The target is a YlxR domain-containing protein from Bacillota.

Target sequence: MKVKKIPQRSCIGCGTKKDKKDLIRIVRTPDGDIVLDRTGKKAGRGAYVCDDPSCIQKAFASKSLERAFDIPVSKECKDALLEELKKS

Starting nanobody, numbered sequentially along the chain: DVQLVESGGGLVQPGGSLRLSCVASGFRLGFYDMGWVRQAPGKGLEWVSEIAVFEGPSYADSVKGRFAISRDNAKNTLYLQMNRLKPEDTAVYYCARGEVRRGRFDYAGQGTQVTVSS

This is the structural model for those sequences.
Amino acid sequence: MKVKKIPQRSCIGCGTKKDKKDLIRIVRTPDGDIVLDRTGKKAGRGAYVCDDPSCIQKAFASKSLERAFDIPVSKECKDALLEELKKS
Amino acid sequence: DVQLVESGGGLVQPGGSLRLSCVASGFRLGFYDMGWVRQAPGKGLEWVSEIAVFEGPSYADSVKGRFAISRDNAKNTLYLQMNRLKPEDTAVYYCARGEVRRGRFDYAGQGTQVTVSS
Repeated sequence: MKVKKIPQRSCIGCGTKKDKKDLIRIVRTPDGDIVLDRTGKKAGRGAYVCDDPSCIQKAFASKSLERAFDIPVSKECKDALLEELKKS
Repeated sequence: DVQLVESGGGLVQPGGSLRLSCVASGFRLGFYDMGWVRQAPGKGLEWVSEIAVFEGPSYADSVKGRFAISRDNAKNTLYLQMNRLKPEDTAVYYCARGEVRRGRFDYAGQGTQVTVSS
């Protein structure tokens, strides 16, 4: 039996599992920066969130980013991420 | 094009309730600070309420406890629930995008009239 497997990840905002290509990747780079990764090519540990303001707000209001990256995430960092998301 | 369209105003008796709606187009409402201002006849703009992306809702003292701001990101809509309305609440209510409390908003709608009268 042939099963076609598409890489999936869970949204850190709502927990919904989606194809990786349908989620926004946020990455902690080796230098410790937390940035958007629209290409999927940035080095570092990734966290994924729906392209949905409710999921973004939930992820940023909870400690989801901090848990995903195991470091503090400043308000300034979250503001910068939000500004990048608005540029879609 | 950015557009905000308010609705839900009308004539209501003192003590009554109304829910205002503001449908946004051209941007995703949930990514922005949003708020309500009002203009009573012959007066300037008065800040009513703001819902900030990270800080949540805030209210002018004159409406605190009576009004509740909220949004539904799926419908791209901002709401203002207005309870225990007073004649002093009579105004045109505008939905606005930006730092509404500080009067630093870049877009507002056409407004919806709320009249509170016996």

All structures here, and all verdicts on whether a swap strengthens, weakens or preserves binding, are computed rather than measured.

Step 1 swaps the nanobody's Gly30 to Tyr and Tyr32 to Phe. The Gly30 backbone hydrogen-bonds to target Gln57, and Tyr32 rests against target Lys86. Can this variant out-bind the starting design?

Result: No, it is predicted to fall short, so the starting design remains the current lead. No reliable bound arrangement emerges. A ring may not fit where glycine sits so close to the target helix, though the lost Tyr32 hydroxyl could also matter.

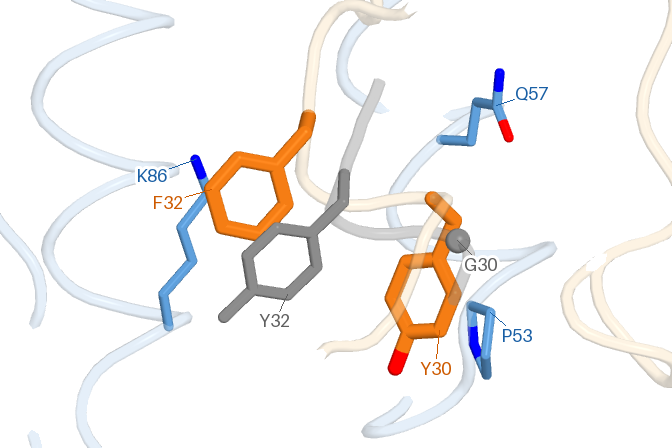
Gly30 to Tyr and Tyr32 to Phe, with old side chains gray, new ones orange, and target Pro53, Gln57 and Lys86 blue. Dashes in these pictures mark polar contacts in a single prediction; a bond that most other predictions lack is treated as absent in the text.

Step 2 swaps Arg28 to Trp, Tyr32 to Asn and Phe54 to Gln. On the target, Arg28 forms a salt bridge and hydrogen bond with Asp51 and touches Pro53, Tyr32 meets Lys86, and Phe54 lies against Phe60, Lys78, Asp79 and Leu82. Is this an improvement over the current lead?

Result: No, predicted binding slips, and the variant cannot be placed with confidence. Giving up a charge pair and aromatic packing together is a plausible cause.

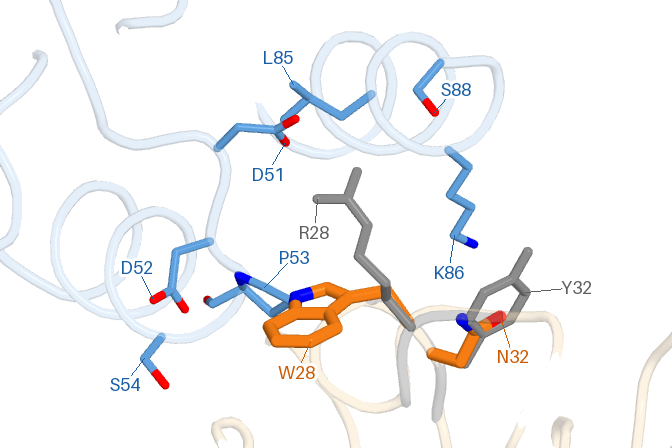
Arg28 to Trp and Tyr32 to Asn, overlaid on the earlier pose near target Asp51, Pro53 and Lys86.

Step 3 swaps Phe54 to Ile and Arg104 to Lys. Phe54 covers the target patch around Phe60 and Leu82, while Arg104 makes no lasting contact. Do these swaps bring about stronger binding?

Result: Yes, stronger binding is predicted, and this becomes the current lead. Ile54 keeps target Phe60, Lys78 and Leu82 but lets go of Asp79, and binder Phe31 loses target Leu82. A branched hydrocarbon may sit comfortably on this greasy patch, but the contacts do not explain the gain.

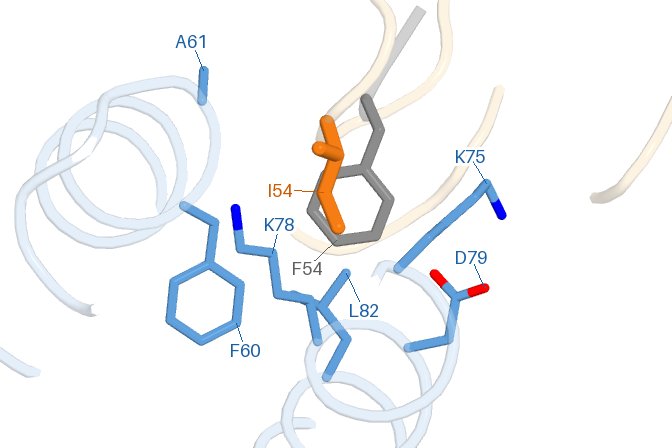
Phe54 to Ile beside target Phe60, Lys78, Asp79 and Leu82.

Step 4 swaps Val53 to Leu and Ile54 to Phe. Both old residues touch target Leu82, and Ile54 also reaches target Phe60 and Lys78. Does the variant retain less affinity than the current lead?

Result: Yes, it is predicted to retain far less, with no dependable pose. Phe54 fits in the starting design, so the trouble may be Leu53, or crowding when both neighbors grow together.

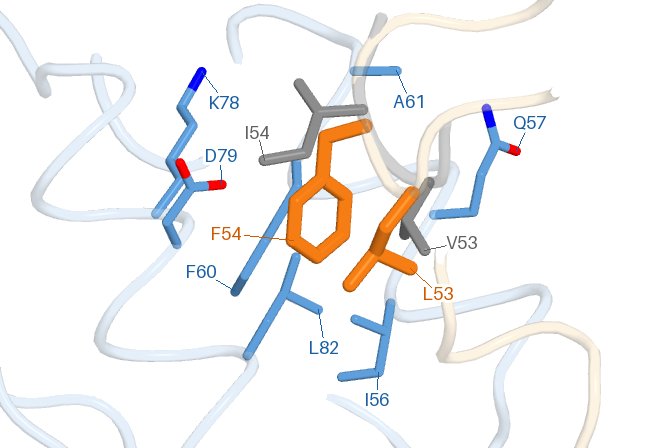
Val53 to Leu and Ile54 to Phe, overlaid on the earlier pose near target Ile56, Phe60 and Leu82.

Step 5 swaps Arg28 to Ile, Gly30 to Ile and Phe31 to Asn. On the target, Arg28 pairs with Asp51, Gly30 grazes Pro53, and Phe31 leans on Pro53 and Ile56. Claim: this variant and the current lead bind about equally. True or false?

Result: False; modelled binding is far worse, and the docking is uncertain. Losing the salt bridge, adding bulk at glycine and making a hydrophobic contact polar could all contribute.

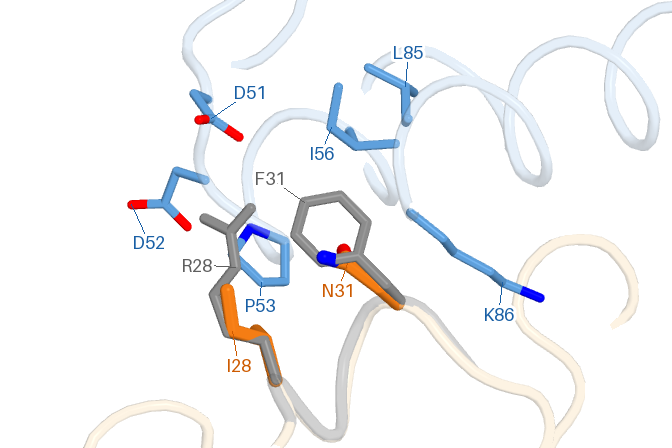
Phe31 to Asn and Arg28 to Ile, overlaid on the earlier pose near target Asp51, Pro53 and Ile56.

Step 6 swaps Gly30 to Ala and Phe31 to Leu. Gly30 only brushes target Pro53, while Phe31 presses on that proline and target Ile56. Which binds more strongly, the variant or the current lead?

Result: The current lead, by prediction. Ala30 now contacts target Pro53, Leu31 sits on target Ile56 and Lys86, and binder Ile54 loses target Phe60. Even an added methyl may nudge the loop, although the swaps are not separated here.

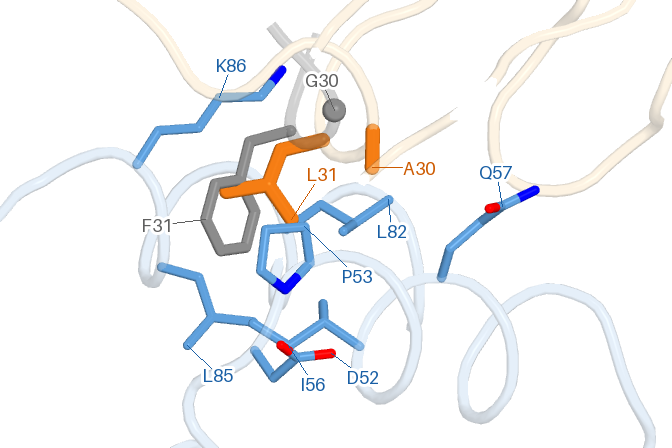
Gly30 to Ala and Phe31 to Leu beside target Pro53, Ile56 and Lys86.

Step 7 swaps Phe31 to Tyr and Ile54 to Ser. Phe31 touches target Pro53 and Ile56, and Ile54 touches target Phe60, Lys78 and Leu82. Can this variant out-bind the current lead?

Result: No, it is expected to fall short. The nanobody shifts, with Tyr31 hydrogen-bonding to target Asp51 and spreading onto target Leu82, Leu85 and Lys86. Binder Phe27 and Arg28 gain hydrogen bonds near the target's C-terminus. However, Ser54 has no stable partner, Val53 leaves target Leu82, and binder Glu55 loses its salt bridge to target Lys75. The new contacts apparently cannot make up for releasing the Phe60 patch.

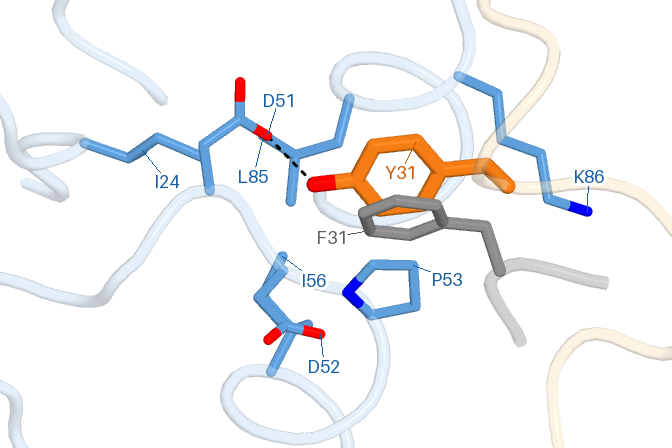
Phe31 to Tyr among target Asp51, Pro53, Ile56, Leu85 and Lys86.

Step 8 swaps Arg28 to Val, Phe31 to Asp and Ile54 to Glu. On the target, Arg28 holds Asp51, Phe31 covers Pro53 and Ile56, and Ile54 occupies the Phe60 patch. Is this an improvement over the current lead?

Result: No, it is a large predicted setback, without a convincing pose. Carboxylates are costly to bury against hydrophobic surfaces, and Asp31 may also be repelled by target Asp51.

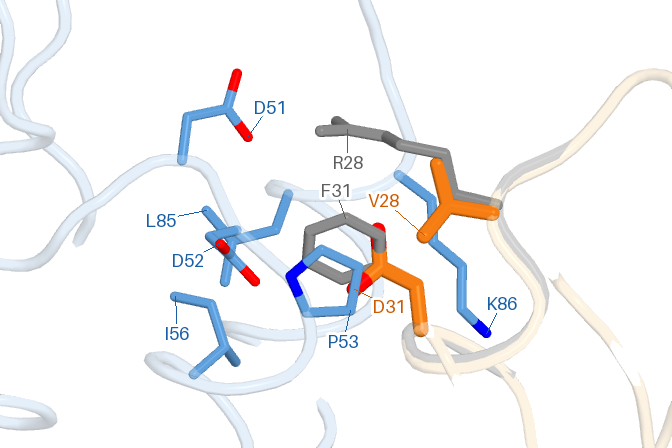
Phe31 to Asp and Arg28 to Val, overlaid on the earlier pose near target Asp51, Pro53 and Ile56.

Step 9 swaps Gly30 to Leu and Ile54 to Leu. Gly30 skims target Pro53, and Ile54 meets target Phe60, Lys78 and Leu82. Do these swaps bring about stronger binding?

Result: No, computed binding weakens sharply, and no trustworthy pose is found. Crowding at position 30 would fit the earlier steps, though leucine's different branching at 54 may also count.

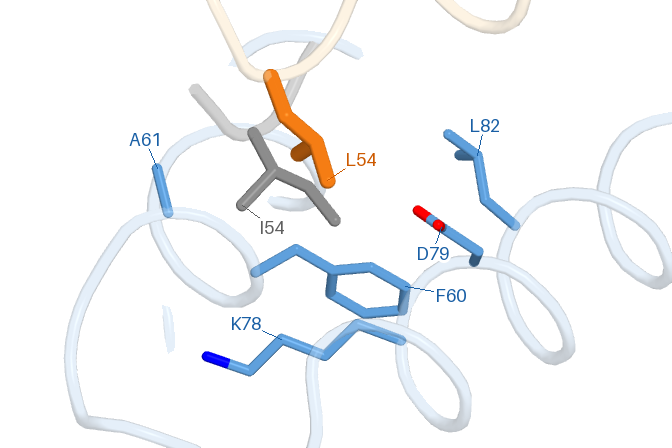
Ile54 to Leu beside target Phe60, Lys78 and Leu82.

Step 10 swaps Tyr32 to Gly and Val53 to Trp. Tyr32 lies along target Lys86, and Val53 touches target Leu82. Does the variant retain less affinity than the current lead?

Result: Yes, its predicted affinity is lower. Trp53 spans target Ile56, Gln57, Phe60 and Leu82, and Arg28 gains hydrogen bonds to the target backbone at Leu85 and Lys86. But Gly32 hardly reaches target Lys86, and Ile54 loses target Phe60 and Lys78. The large ring seems to win its place by displacing its neighbor.

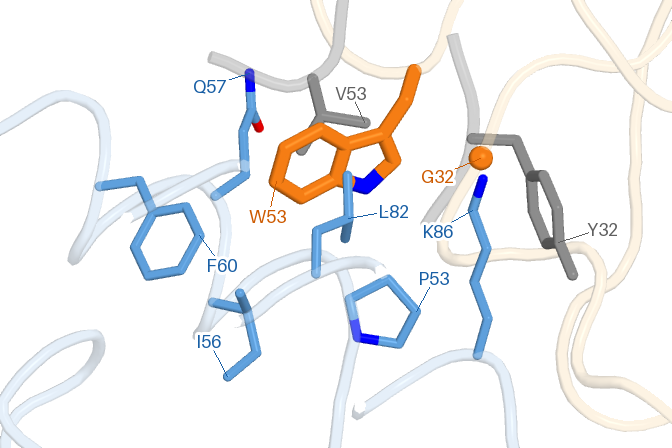
Val53 to Trp and Tyr32 to Gly beside target Ile56, Phe60, Leu82 and Lys86.

Step 11 swaps Tyr32 to His and Ile54 to Met. Tyr32 contacts target Lys86, while Ile54 sits on the target's Phe60 patch. Claim: this variant and the current lead bind about equally. True or false?

Result: False; the variant is predicted to bind far worse, and its placement is unresolved. A smaller, more polar ring and a more flexible chain may both pack less firmly.

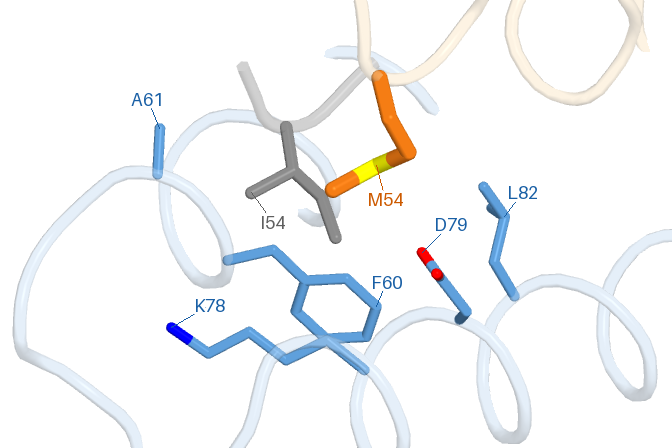
Ile54 to Met beside target Phe60, Lys78 and Leu82.

Step 12 swaps Tyr32 to Phe, Ile54 to Phe and Glu55 to Gly. On the target, Tyr32 touches Lys86, Ile54 covers the Phe60 patch, and Glu55 forms a salt bridge with Lys75. Which binds more strongly, the variant or the current lead?

Result: The current lead, by a wide computed margin. The variant has no well-defined pose. Glycine removes the charge pair and may loosen the loop, but either phenylalanine could share the blame.

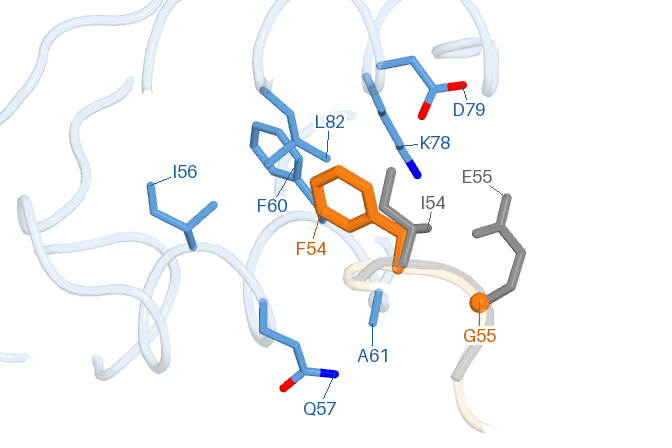
Ile54 to Phe and Glu55 to Gly, overlaid on the earlier pose near target Phe60, Lys78 and Leu82.

Step 13 swaps Phe31 to Leu and Val100 to Thr. Phe31 rests on target Pro53 and Ile56, and Val100 has no regular partner. Can this variant out-bind the current lead?

Result: Yes, it is predicted to, and both swaps are carried forward. Leu31 keeps the same partners and Thr100 makes no consistent contact, so the contacts leave the gain unexplained. Leu31 also appears in step 6, which suggests that Ala30 hurts there, Thr100 helps here, or both.

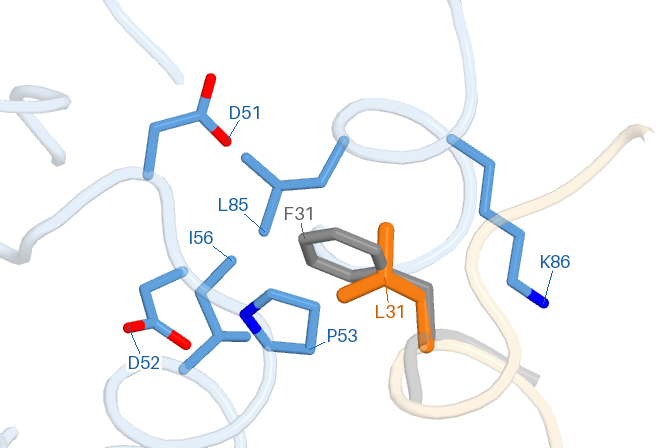
Phe31 to Leu beside target Pro53 and Ile56.

Step 14 swaps Ala52 to Lys, Ile54 to Trp and Arg101 to Leu. Of these, only Ile54 reliably touches the target, at Phe60, Lys78 and Leu82. Is this an improvement over the current lead?

Result: Yes, a predicted improvement, and it takes over as the current lead. Trp54 lies across target Phe60, Ala61, Lys75 and Lys78, while Leu101 meets target Asp79 and Glu83. Thr100 now reaches target Asp79 too. Lys52 finds no steady partner, and Glu55 loses its salt bridge to target Lys75. The broad indole probably suits the lysines' hydrocarbon stems, and the loop carrying Leu101 extends the interface, but no single swap can take the credit.

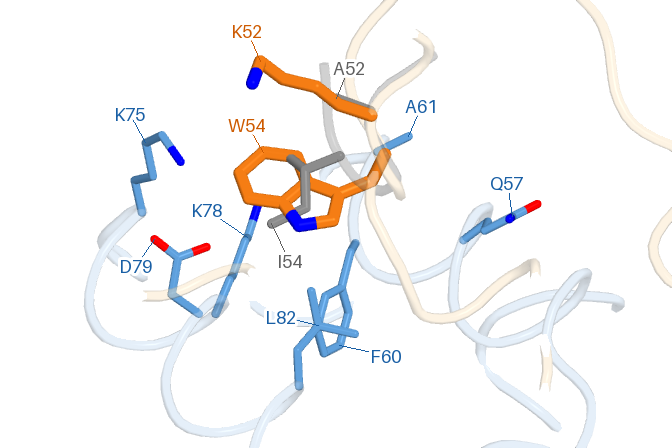
Ile54 to Trp and Ala52 to Lys near target Phe60, Ala61, Lys75 and Lys78.

Step 15 swaps Arg28 to Lys, Gly30 to Phe and Leu31 to Arg. On the target, Arg28 engages Asp51 and Pro53, the Gly30 backbone bonds to Gln57, and Leu31 nestles among Pro53, Ile56, Leu82 and Lys86. Do these swaps bring about stronger binding?

Result: No, modelled binding weakens greatly, leaving no credible pose. Lys28 preserves the charge, so the likelier causes are bulk at 30 and a charged group in the mostly hydrophobic site at 31.

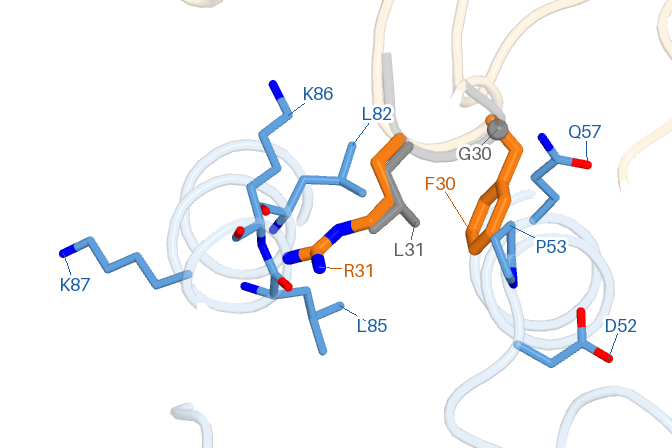
Leu31 to Arg and Gly30 to Phe, overlaid on the earlier pose near target Pro53, Gln57, Leu82 and Lys86.

Step 16 swaps Leu31 to Phe and Thr100 to Ile. Leu31 contacts target Pro53, Ile56, Leu82 and Lys86, while Thr100 touches target Asp79 and hydrogen-bonds to target Lys86. Does the variant retain less affinity than the current lead?

Result: Yes, far less is predicted. Phe31 keeps the same partners, but Ile100 disengages. Binder Gly30 and Asn73 lose their hydrogen bonds to target Gln57, and Trp54 trades target Ala61 for a hydrogen bond to target Asp79. The missing hydroxyl and the larger ring may together unsettle the fit.

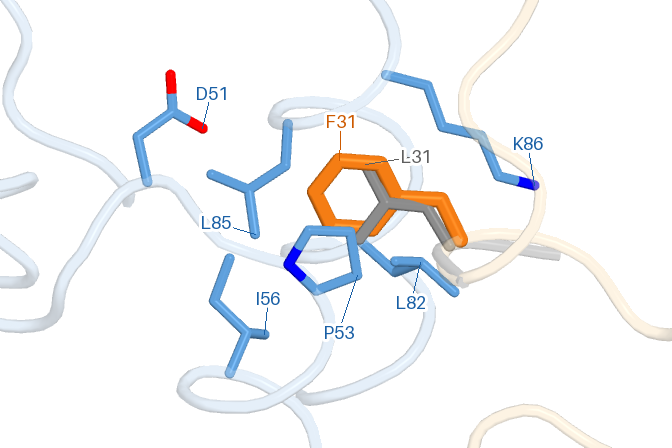
Leu31 to Phe among target Pro53, Ile56, Leu82 and Lys86.

Step 17 swaps Arg28 to Ser and Thr100 to Val. Arg28 pairs with target Asp51 and leans on target Pro53, and Thr100 engages target Asp79 and Lys86. Claim: this variant and the current lead bind about equally. True or false?

Result: False; the variant is expected to bind worse. Ser28 only grazes target Pro53, and Val100 makes no lasting contact. Valine resembles threonine in shape but lacks its hydroxyl, so the lost hydrogen bond, the lost salt bridge or both probably explain the drop.

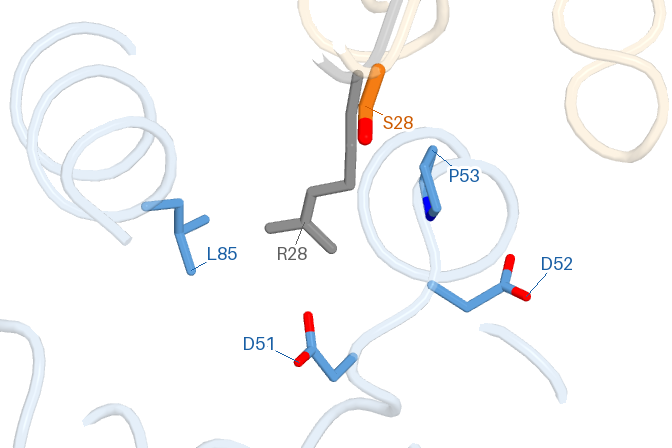
Arg28 to Ser near target Asp51 and Pro53.

The best design overall comes from step 14, carrying Leu31, Lys52, Trp54, Thr100, Leu101 and Lys104. It is predicted to bind far better than the start, with moderate confidence in the modelled interface.

Final sequence: DVQLVESGGGLVQPGGSLRLSCVASGFRLGLYDMGWVRQAPGKGLEWVSEIKVWEGPSYADSVKGRFAISRDNAKNTLYLQMNRLKPEDTAVYYCARGETLRGKFDYAGQGTQVTVSS

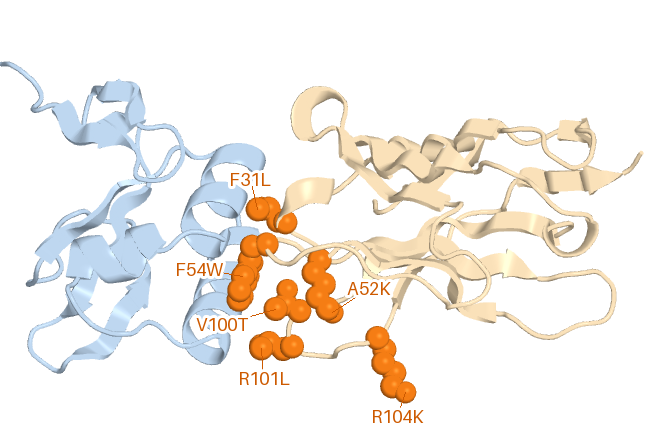
The final complex, with the target pale blue, the nanobody pale orange and side chains that differ from the start as orange spheres.

For this target, the predictions favor hydrophobic packing across its helices, edged with polar contacts. They favor leucine at binder position 31, against target Pro53, Ile56, Leu82 and Lys86, and tryptophan at 54, by target Phe60, where isoleucine also serves. Binder Val53 covers target Leu82, Tyr32 lies on target Lys86, and Leu101 reaches target Asp79 and Glu83.

Around the edge, the favored binder has Arg28 for target Asp51, Gly30 and Asn73 for target Gln57, and Thr100 and Glu99 for target Lys86, although Glu99 also sits near the like-charged target Glu83.

Because the swaps come in groups, these preferences are inferences. The predictions argue against any side chain at 30, strongly polar or charged residues at 31 or 54, extra bulk at 53, replacing Arg28 or Tyr32, and removing the hydroxyl at 100.